The starting design was a 77-residue helical minibinder, modelled against a NUDIX hydrolase from Paracoccus.

Target: MTDPLTDRLRGWLGTLLGRRPSGLQVGALCVDALTGHVLLVTTRRTGSWTIPRGWPMSGRSMAGAAQQEALEEAGARGEIAEAAMGRYRYKKKLGAGLTQPVIVQVHLMQVTTLERKYRERGQRQRAWLTPEEAADRVAPPGLKALICGLAPAQEGTPLPCARKR

Starting binder: HEGEPSLEEYKEAYNEIKSKLEFALSYKPPSKEVKEKMKRIEELYEEIMKNGPSQRTWDKILQTAVEIIEILEKQSQ

Backbone model:
């Protein structure tokens, strides 16, 4: 249980976060060109599956920042597209039941090397997954849709990555 | 509006956060840990004003404010 002033502070901060413009992050949708598999990582705080992502970096383009996040969070090196592939929204958990709305600008990255040692090794899990498996693992609907864009769509199928098998 | 907030937008948000935190802490003296976090928030804000807009630094302000809330919640159990 919390005291009333703390509850009001939490409520007010939640209102401020919802009233301000969404944050803008950058992320790398990492793909192995040979298999078509997608590389996902877990978040450090909640263990949720996502693409490597983070805040823009001074002195780097948006694509360059996405490339750096892929290296730091997943150990992935490769060629990143300068043009954004698309965007998705998610709510970033801050703690105390608070979230911040965030838009992620996504850049497609073709992975050429997966490092065994990297900055956040041991803090995050990583996994290669088919586009279908990856879309199932991530929560944001917009991220599911971007991942499904890596696989051919079947006409008349409303489900993300509804390629049957 | 999806771009980097202006310095004025950061200033307005910071002033709102500072005012609300000070109000929530006004009914009893804050712990040493809470005082240090309040000072950390001010230092991070000064970094933004000195070096220019930074969502990364702003995220640290938000995280520190949330840590204060978490401390207050534990104290009220």
């Amino acid at each position: 249980m919390t005291d009333p002033l703390t509850d009001r502070l939490r409520g007010w901060l939640g209102t401020l976060l919802g009233r301000r413009p969404s944050g803008l992050q950058v992320g790398a949708l990492c793909v192995d060109a040979l298999t078509g598999h997608v590389l996902l990582v877990t978040t450090r705080r909640t263990g949720s599956w996502t693409i490597p992502r983070g805040w823009p970096m001074s002195g780097r383009s948006m694509a360059g920042a996405a490339q750096q996040e892929a290296l730091e969070e997943a150990g992935a090196r490769g060629e990143i597209a300068e043009a954004a592939m698309g965007r998705y929204r998610y709510k970033k958990k801050l703690g105390a039941g608070l979230t911040q709305p965030v838009i992620v600008q996504v850049h497609l990255m073709q992975v050429t090397t997966l490092e065994r040692k990297y900055r956040e090794r041991g803090q995050r899990q990583r996994a290669w997954l088919t586009p279908e498996e990856a879309a199932d693992r991530v929560a944001p609907p917009g991220l599911k849709a971007l991942i499904c864009g890596l696989a051919p769509a079947q006409e008349g199928t409303p489900l993300p990555c509804a390629r049957k098998r | 509006h999806e771009g980097e907030p202006s310095l004025e937008e950061y200033k307005e948000a910071y002033n709102e956060i500072k005012s609300k935190l000070e109000f929530a802490l006004s009914y009893k003296p804050p712990s040493k840990e809470v005082k240090e976090k309040m000072k950390r928030i001010e230092e991070l804000y000064e970094e933004i004003m000195k070096n220019g807009p930074s969502q990364r630094t702003w995220d640290k302000i938000l995280q520190t404010a949330v840590e204060i809330i978490e401390i207050l919640e534990k104290q009220s159990q």

The binder's first helix lay along the target's N-terminal helix, with Ile17, Lys20, Leu21, Ala24 and Tyr27 covering target Leu5, Leu9, Trp12 and Leu16. Its third helix ran from target Trp55, met by Gln55, Arg56 and Asp59, past target Leu94 and Gly95 to the target's N-terminus. All structures and binding effects described here were computed, not measured. Residues belong to the binder unless marked as the target's.

## Step 1: positions 3, 66 and 73

Gly3Phe/Val66Ala/Glu73Asp was favored by the calculation and became the best design so far. Gly3, in the N-terminal loop, had made no lasting contact, whereas phenylalanine packed against target Leu24 and Ile103. On the third helix, Ala66 still touched target Leu94 and Gly95, and Asp73 kept the salt bridge to target Arg10, though close to the like-charged target Asp7. The new hydrophobic contact plausibly helped, but it was not tested alone.

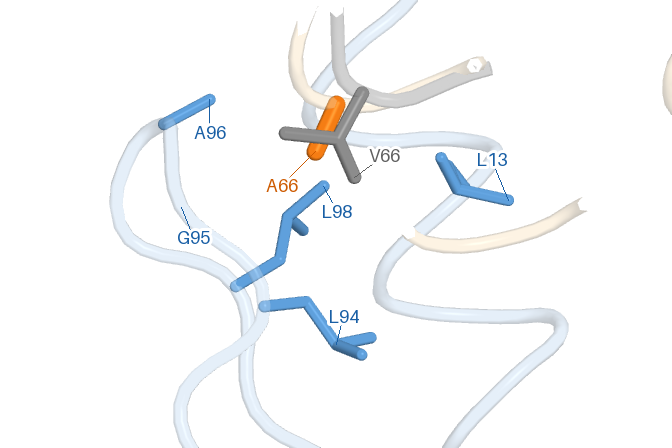
Val66Ala near target Leu94 and Gly95, with the old side chain gray, the new one orange and target residues blue. In every panel, a dashed line is a polar contact in that particular model; only those that persist from model to model count as bonds in the text.

## Step 2: positions 20 and 23

Lys20Arg/Phe23Val left predicted binding about the same and was not kept. Arginine lay against target Trp12 as lysine had, both being long cations that suit an aromatic ring. Phe23 had covered target Leu5 and Trp12, while valine only grazed the leucine, suggesting that those contacts were dispensable.

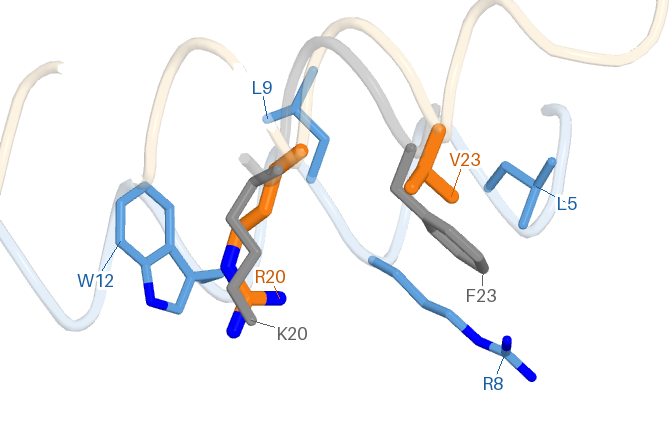
Lys20Arg and Phe23Val with target Leu5, Arg8, Leu9 and Trp12.

## Step 3: positions 23, 27 and 43

Phe23Lys/Tyr27Asp/Glu43Asp was predicted to be tolerated but brought no gain, so it was set aside. Lys23 also gave up most of the phenylalanine's packing. Asp27 still touched target Leu5, despite sitting near the negative target Asp3, and Ala24 picked up contact with that leucine. Position 43, on the second helix, stayed off the interface.

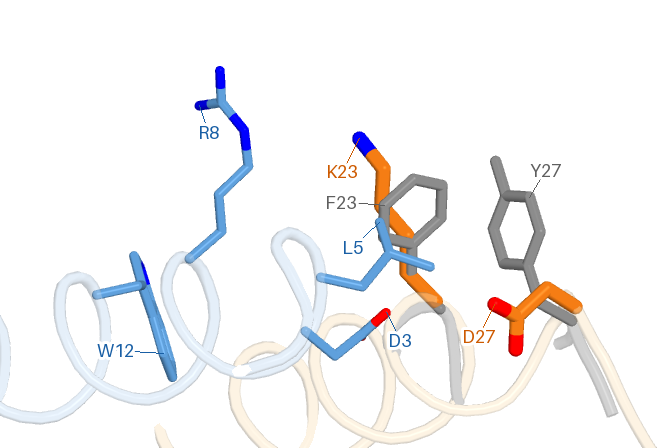
Phe23Lys and Tyr27Asp with target Asp3, Leu5 and Trp12.

## Step 4: positions 20 and 56

With Lys20Leu/Arg56Asn, predicted binding was weaker. Leu20 kept contact with target Trp12 and added target Leu9, but carried no charge. Asn56 still touched target Trp55 without arginine's hydrogen bond to its backbone. Either loss of a long, positive side chain could have been responsible.

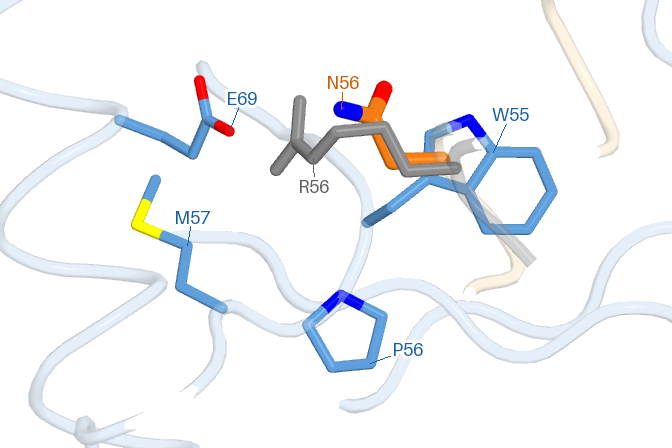
Arg56Asn beside target Trp55, Pro56 and Glu69.

## Step 5: positions 2, 3, 55 and 56

Glu2Ala/Phe3His/Gln55Glu/Arg56Trp was strongly disfavored by the calculation. Position 2 had little contact to lose, but His3 left the patch formed by target Leu24 and Ile103. Glu55 and Trp56 both packed on target Trp55, yet the hydrogen bonds to the backbone of target Leu24 and Trp55 disappeared. Glutamate lacks glutamine's side-chain hydrogen-bond donor, which may explain part of this.

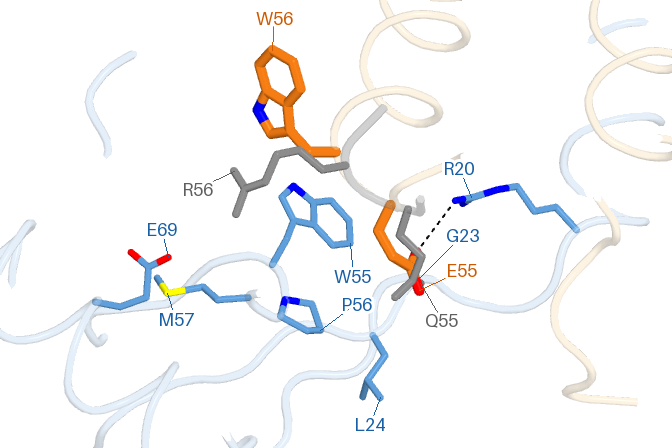
Gln55Glu and Arg56Trp with target Gly23, Leu24 and Trp55.

## Step 6: positions 16, 55 and 62

Predicted affinity decreased sharply with Glu16Phe/Gln55Arg/Leu62Arg. The complex could not be placed reliably, so the new contacts were unknown. The mutations removed the glutamate paired with target Arg19, replaced the glutamine bonded to target Leu24, and put a charge where leucine had rested on target Leu17 and Leu94.

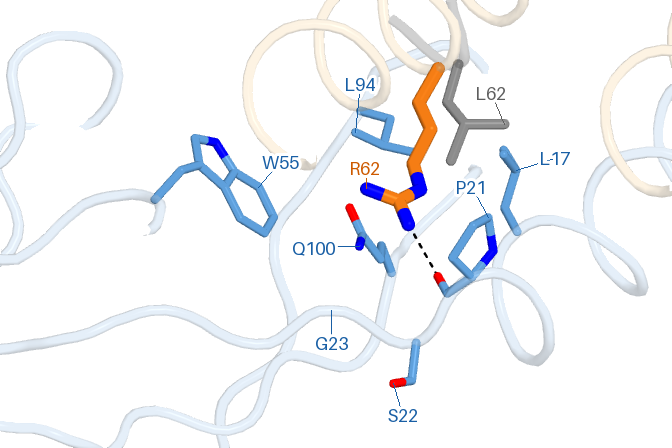
Leu62Arg with target Leu17, Leu94 and Gln100.

## Step 7: positions 56 and 67

Arg56Tyr/Glu67Leu was far inferior by the score, and its docked arrangement was too uncertain to interpret. Glu67 had made no persistent target contact, so suspicion fell mainly on replacing Arg56, which had both packed against and hydrogen-bonded to target Trp55.

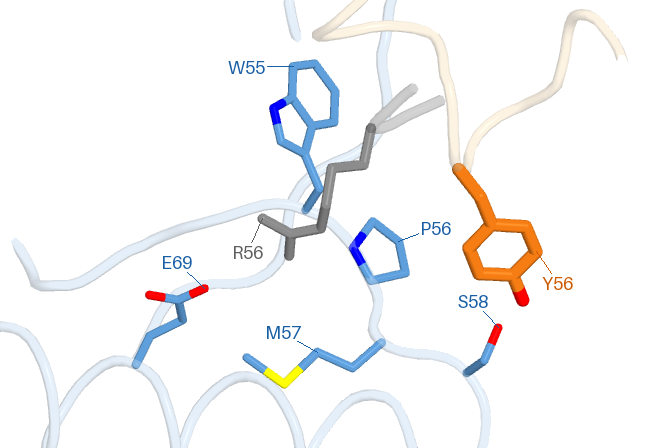
Arg56Tyr with target Trp55, Met57 and Glu69.

## Step 8: positions 59 and 67

Asp59Asn/Glu67His made no real difference to predicted affinity and was dropped. Asn59 stayed against target Trp55 and traded a hydrogen bond with that residue for one with target Gln100. His67 remained clear of the target. A negative charge at 59 thus seemed unnecessary.

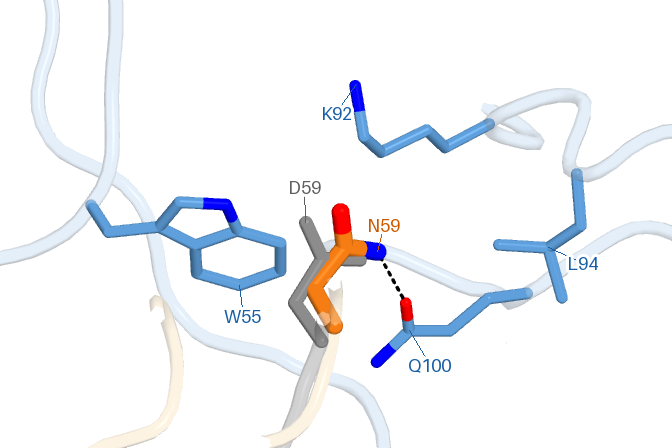
Asp59Asn among target Trp55, Lys92 and Gln100.

## Step 9: positions 3 and 16

The calculation was indifferent to Phe3Leu/Glu16Lys, so the best design so far stood. Leu3 covered target Leu24 and Ile103 and also touched target Arg87, suggesting that an aliphatic group could replace the ring. Lys16 exchanged the salt bridge to target Arg19 for packing on target Trp12 and Leu16. Arg56 lost its hydrogen bond here without a net penalty, so that bond alone probably did not explain the earlier losses.

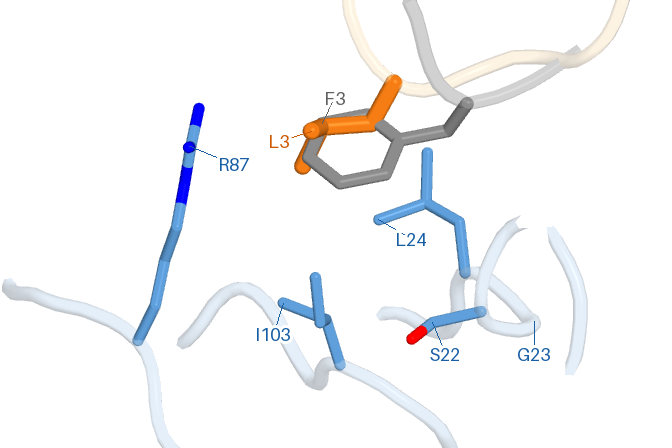
Phe3Leu with target Leu24, Arg87 and Ile103.

## Step 10: positions 16, 23, 27 and 66

Glu16Asp/Phe23Ile/Tyr27Met/Ala66Met was predicted to be severely damaging, and no trustworthy model of the complex emerged. Positions 16, 23 and 27 had each accepted other mutations. Ala66 sat against target Leu94 and Gly95, where a long methionine may not have fitted, although that remained a guess.

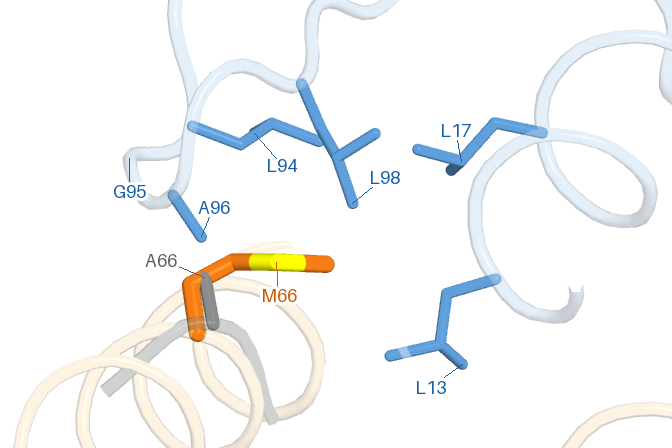
Ala66Met with target Leu94, Gly95, Ala96 and Leu98.

## Step 11: positions 3, 56 and 62

Phe3Gln/Arg56Val/Leu62Lys was inferior by the score. Polar Gln3 abandoned the hydrophobic patch, and Val56 kept only packing on target Trp55. Lys62 retained target Leu17 and hydrogen-bonded to target Gln100, but lost target Leu94. Gln55 also lost its backbone hydrogen bond, and the new contacts evidently did not compensate.

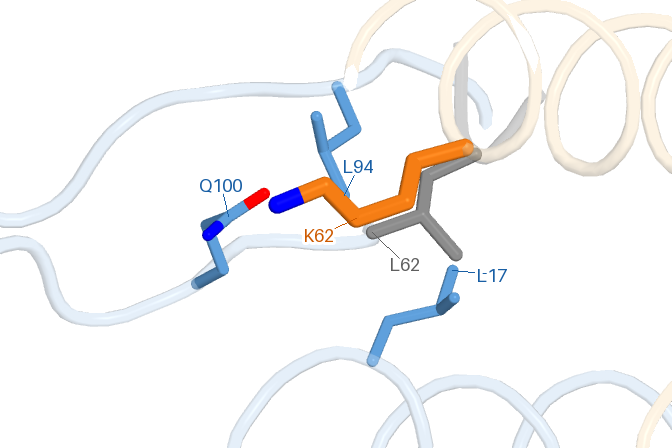
Leu62Lys with target Leu17, Leu94 and Gln100.

## Step 12: positions 1 and 13

Predicted affinity increased with His1Asn/Ala13Asp, and both mutations were carried forward. Position 1 had no stable target contact before or after. On the first helix, Ala13 had only brushed target Leu16 and Arg20, whereas aspartate packed on the leucine and formed a salt bridge with the arginine. Glu9 also paired with that arginine, and Glu16 and Ile17 regained target Trp12. Charge complementarity was the likeliest reason for the gain.

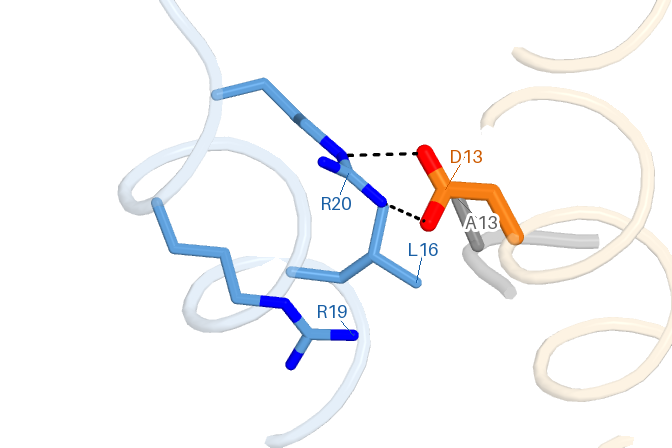
Ala13Asp with target Leu16, Arg19 and Arg20.

## Step 13: positions 3, 13, 17 and 20

Predicted binding was much weaker for Phe3Lys/Asp13Pro/Ile17Phe/Lys20Leu. The binder shifted on the target. Lys3 lost the hydrophobic patch, and Pro13 removed the salt bridge to target Arg20 while putting a helix-breaking residue into the first helix. Phe17 held only target Trp12, losing target Leu13 and Leu16, and Leu20 moved to target Leu5, Arg8 and Leu9.

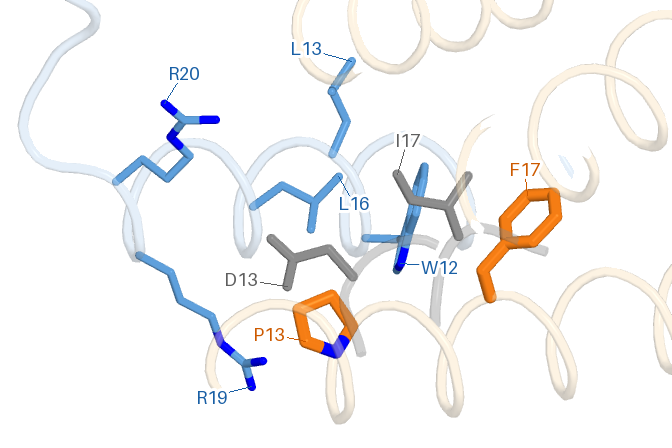
Asp13Pro and Ile17Phe with target Trp12, Leu13, Leu16 and Arg20.

## Step 14: positions 21, 24, 28 and 59

Leu21Ile/Ala24Val/Lys28Ile/Asp59Ser was predicted to be advantageous and became the best design so far. Ile21 kept target Leu9, while Val24 packed on target Leu5 and Leu9, which alanine had hardly reached. Ile28, in a loop, made only glancing contacts. Ser59 stayed on target Trp55 but gave up a salt bridge to target Lys92. Fuller coverage of the target's leucines was a reasonable explanation, though no mutation was isolated.

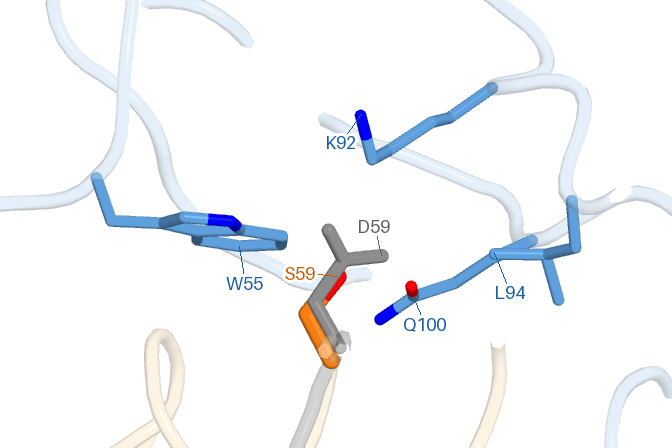
Asp59Ser with target Trp55, Lys92 and Gln100.

## Step 15: positions 2 and 17

The calculation disfavored Glu2Leu/Ile17Phe. Position 2 just skimmed target Pro21 either way. As in step 13, Phe17 touched target Trp12 but lost target Leu13 and Leu16, suggesting that branched isoleucine fitted among these residues better than a flat ring.

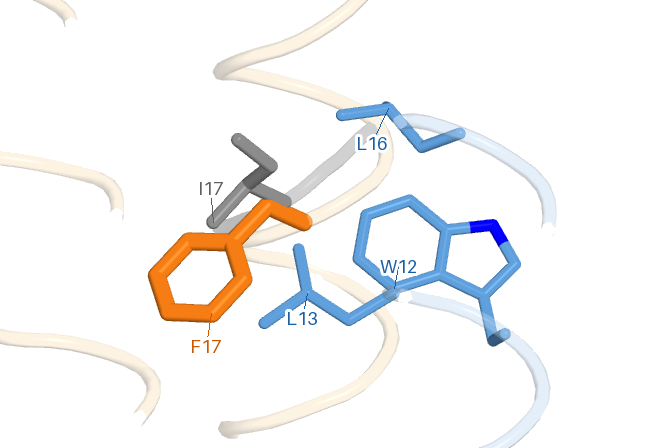
Ile17Phe against target Trp12, Leu13 and Leu16.

## Step 16: positions 3, 20 and 56

Phe3Asn/Lys20Val/Arg56Met decreased predicted affinity. Asn3 swapped hydrophobic packing for a hydrogen bond to the backbone of target Ser22, and Val20 touched target Leu9 as well as Trp12. Met56 packed on target Trp55 but could supply neither arginine's hydrogen bond nor the salt bridge it made with target Glu69 in the best design so far.

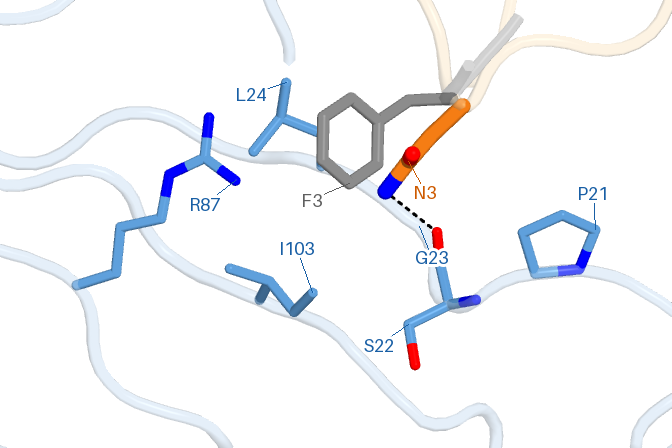
Phe3Asn with target Ser22, Leu24 and Ile103.

## Step 17: positions 13, 59, 66 and 76

Asp13Glu/Ser59Gln/Ala66Asp/Ser76Asp came out far inferior by the score. Glu13 preserved the salt bridge to target Arg20, and Gln59 added packing on target Lys92. Asp66 hydrogen-bonded to the backbone of target Gly95 and Ala96, but Glu70 lost its hold on those residues and Leu62 lost target Leu94. Asp76 gave up serine's contacts with target Met1, Thr2 and Asp3. A charge beside target Leu94 and Leu98 may have been costly, as may the detached helix end.

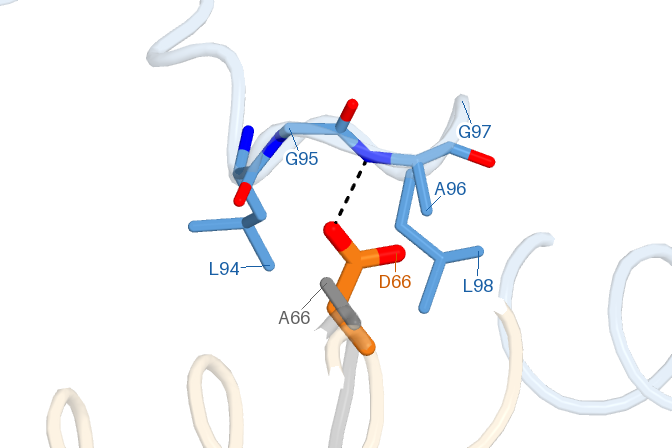
Ala66Asp with target Leu94, Gly95, Ala96 and Leu98.

## Step 18: positions 13, 55, 56 and 73

With Asp13Val/Gln55Tyr/Arg56Glu/Asp73Glu, predicted binding was weaker. Val13 lost the salt bridge to target Arg20, and Tyr55 packed on target Gly23, Leu24 and Trp55 without glutamine's hydrogen bond. Glu56 lost arginine's hydrogen bond and reversed the charge that had paired with target Glu69. Glu73 kept target Arg10 and eased the approach to target Asp7, apparently too little to offset the rest.

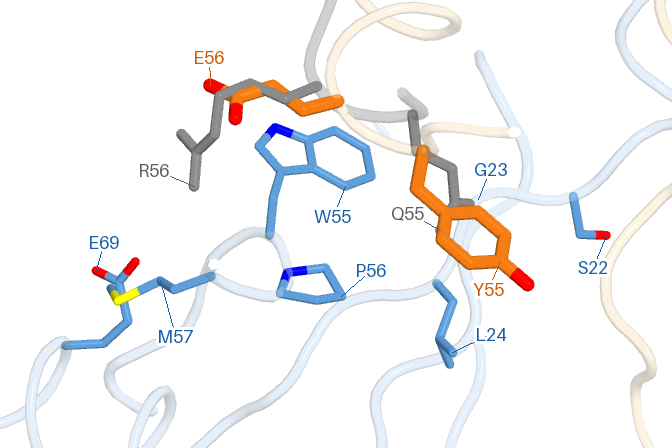
Gln55Tyr and Arg56Glu with target Leu24, Trp55 and Glu69.

## The final design and what the predictions favored

The best design overall came from step 14 and combined the mutations of steps 1, 12 and 14. It was far superior to the start by the score, and its interface was modelled with confidence.

Final binder: NEFEPSLEEYKEDYNEIKSKIEFVLSYIPPSKEVKEKMKRIEELYEEIMKNGPSQRTWSKILQTAAEIIEILDKQSQ

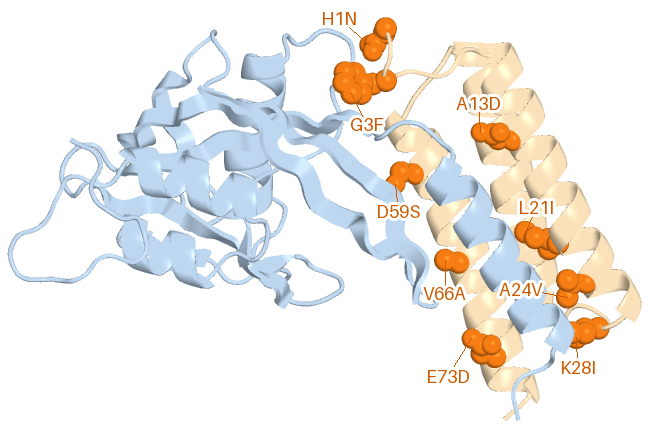
The final complex, with the target pale blue, the binder pale orange and the side chains that differ from the start as orange spheres.

Along the target's N-terminal helix, the predictions favored branched hydrophobic residues, namely Ile17, Ile21 and Val24, together with Asp13 facing target Arg20 and lysine or arginine at 20 against target Trp12. Position 3 did best with phenylalanine or leucine on target Leu24 and Ile103.

On the third helix, they favored Gln55 and Arg56, which combined packing on target Trp55 with hydrogen bonds to the target's backbone, the arginine also pairing with target Glu69. Leu62 and a small residue at 66 suited the surface around target Leu94, an acid at 73 met target Arg10, and Ser76 held the target's N-terminus. Positions 23 and 27 looked more forgiving, and 59 accepted small polar residues.

Because mutations always came in groups, the cautions are inferences. The predictions argued against polar residues at 3, proline at 13, phenylalanine at 17, aliphatic residues at 20, positive charge at 62, and methionine or aspartate at 66. Above all they favored keeping Arg56, since every design that replaced it was predicted to bind more weakly.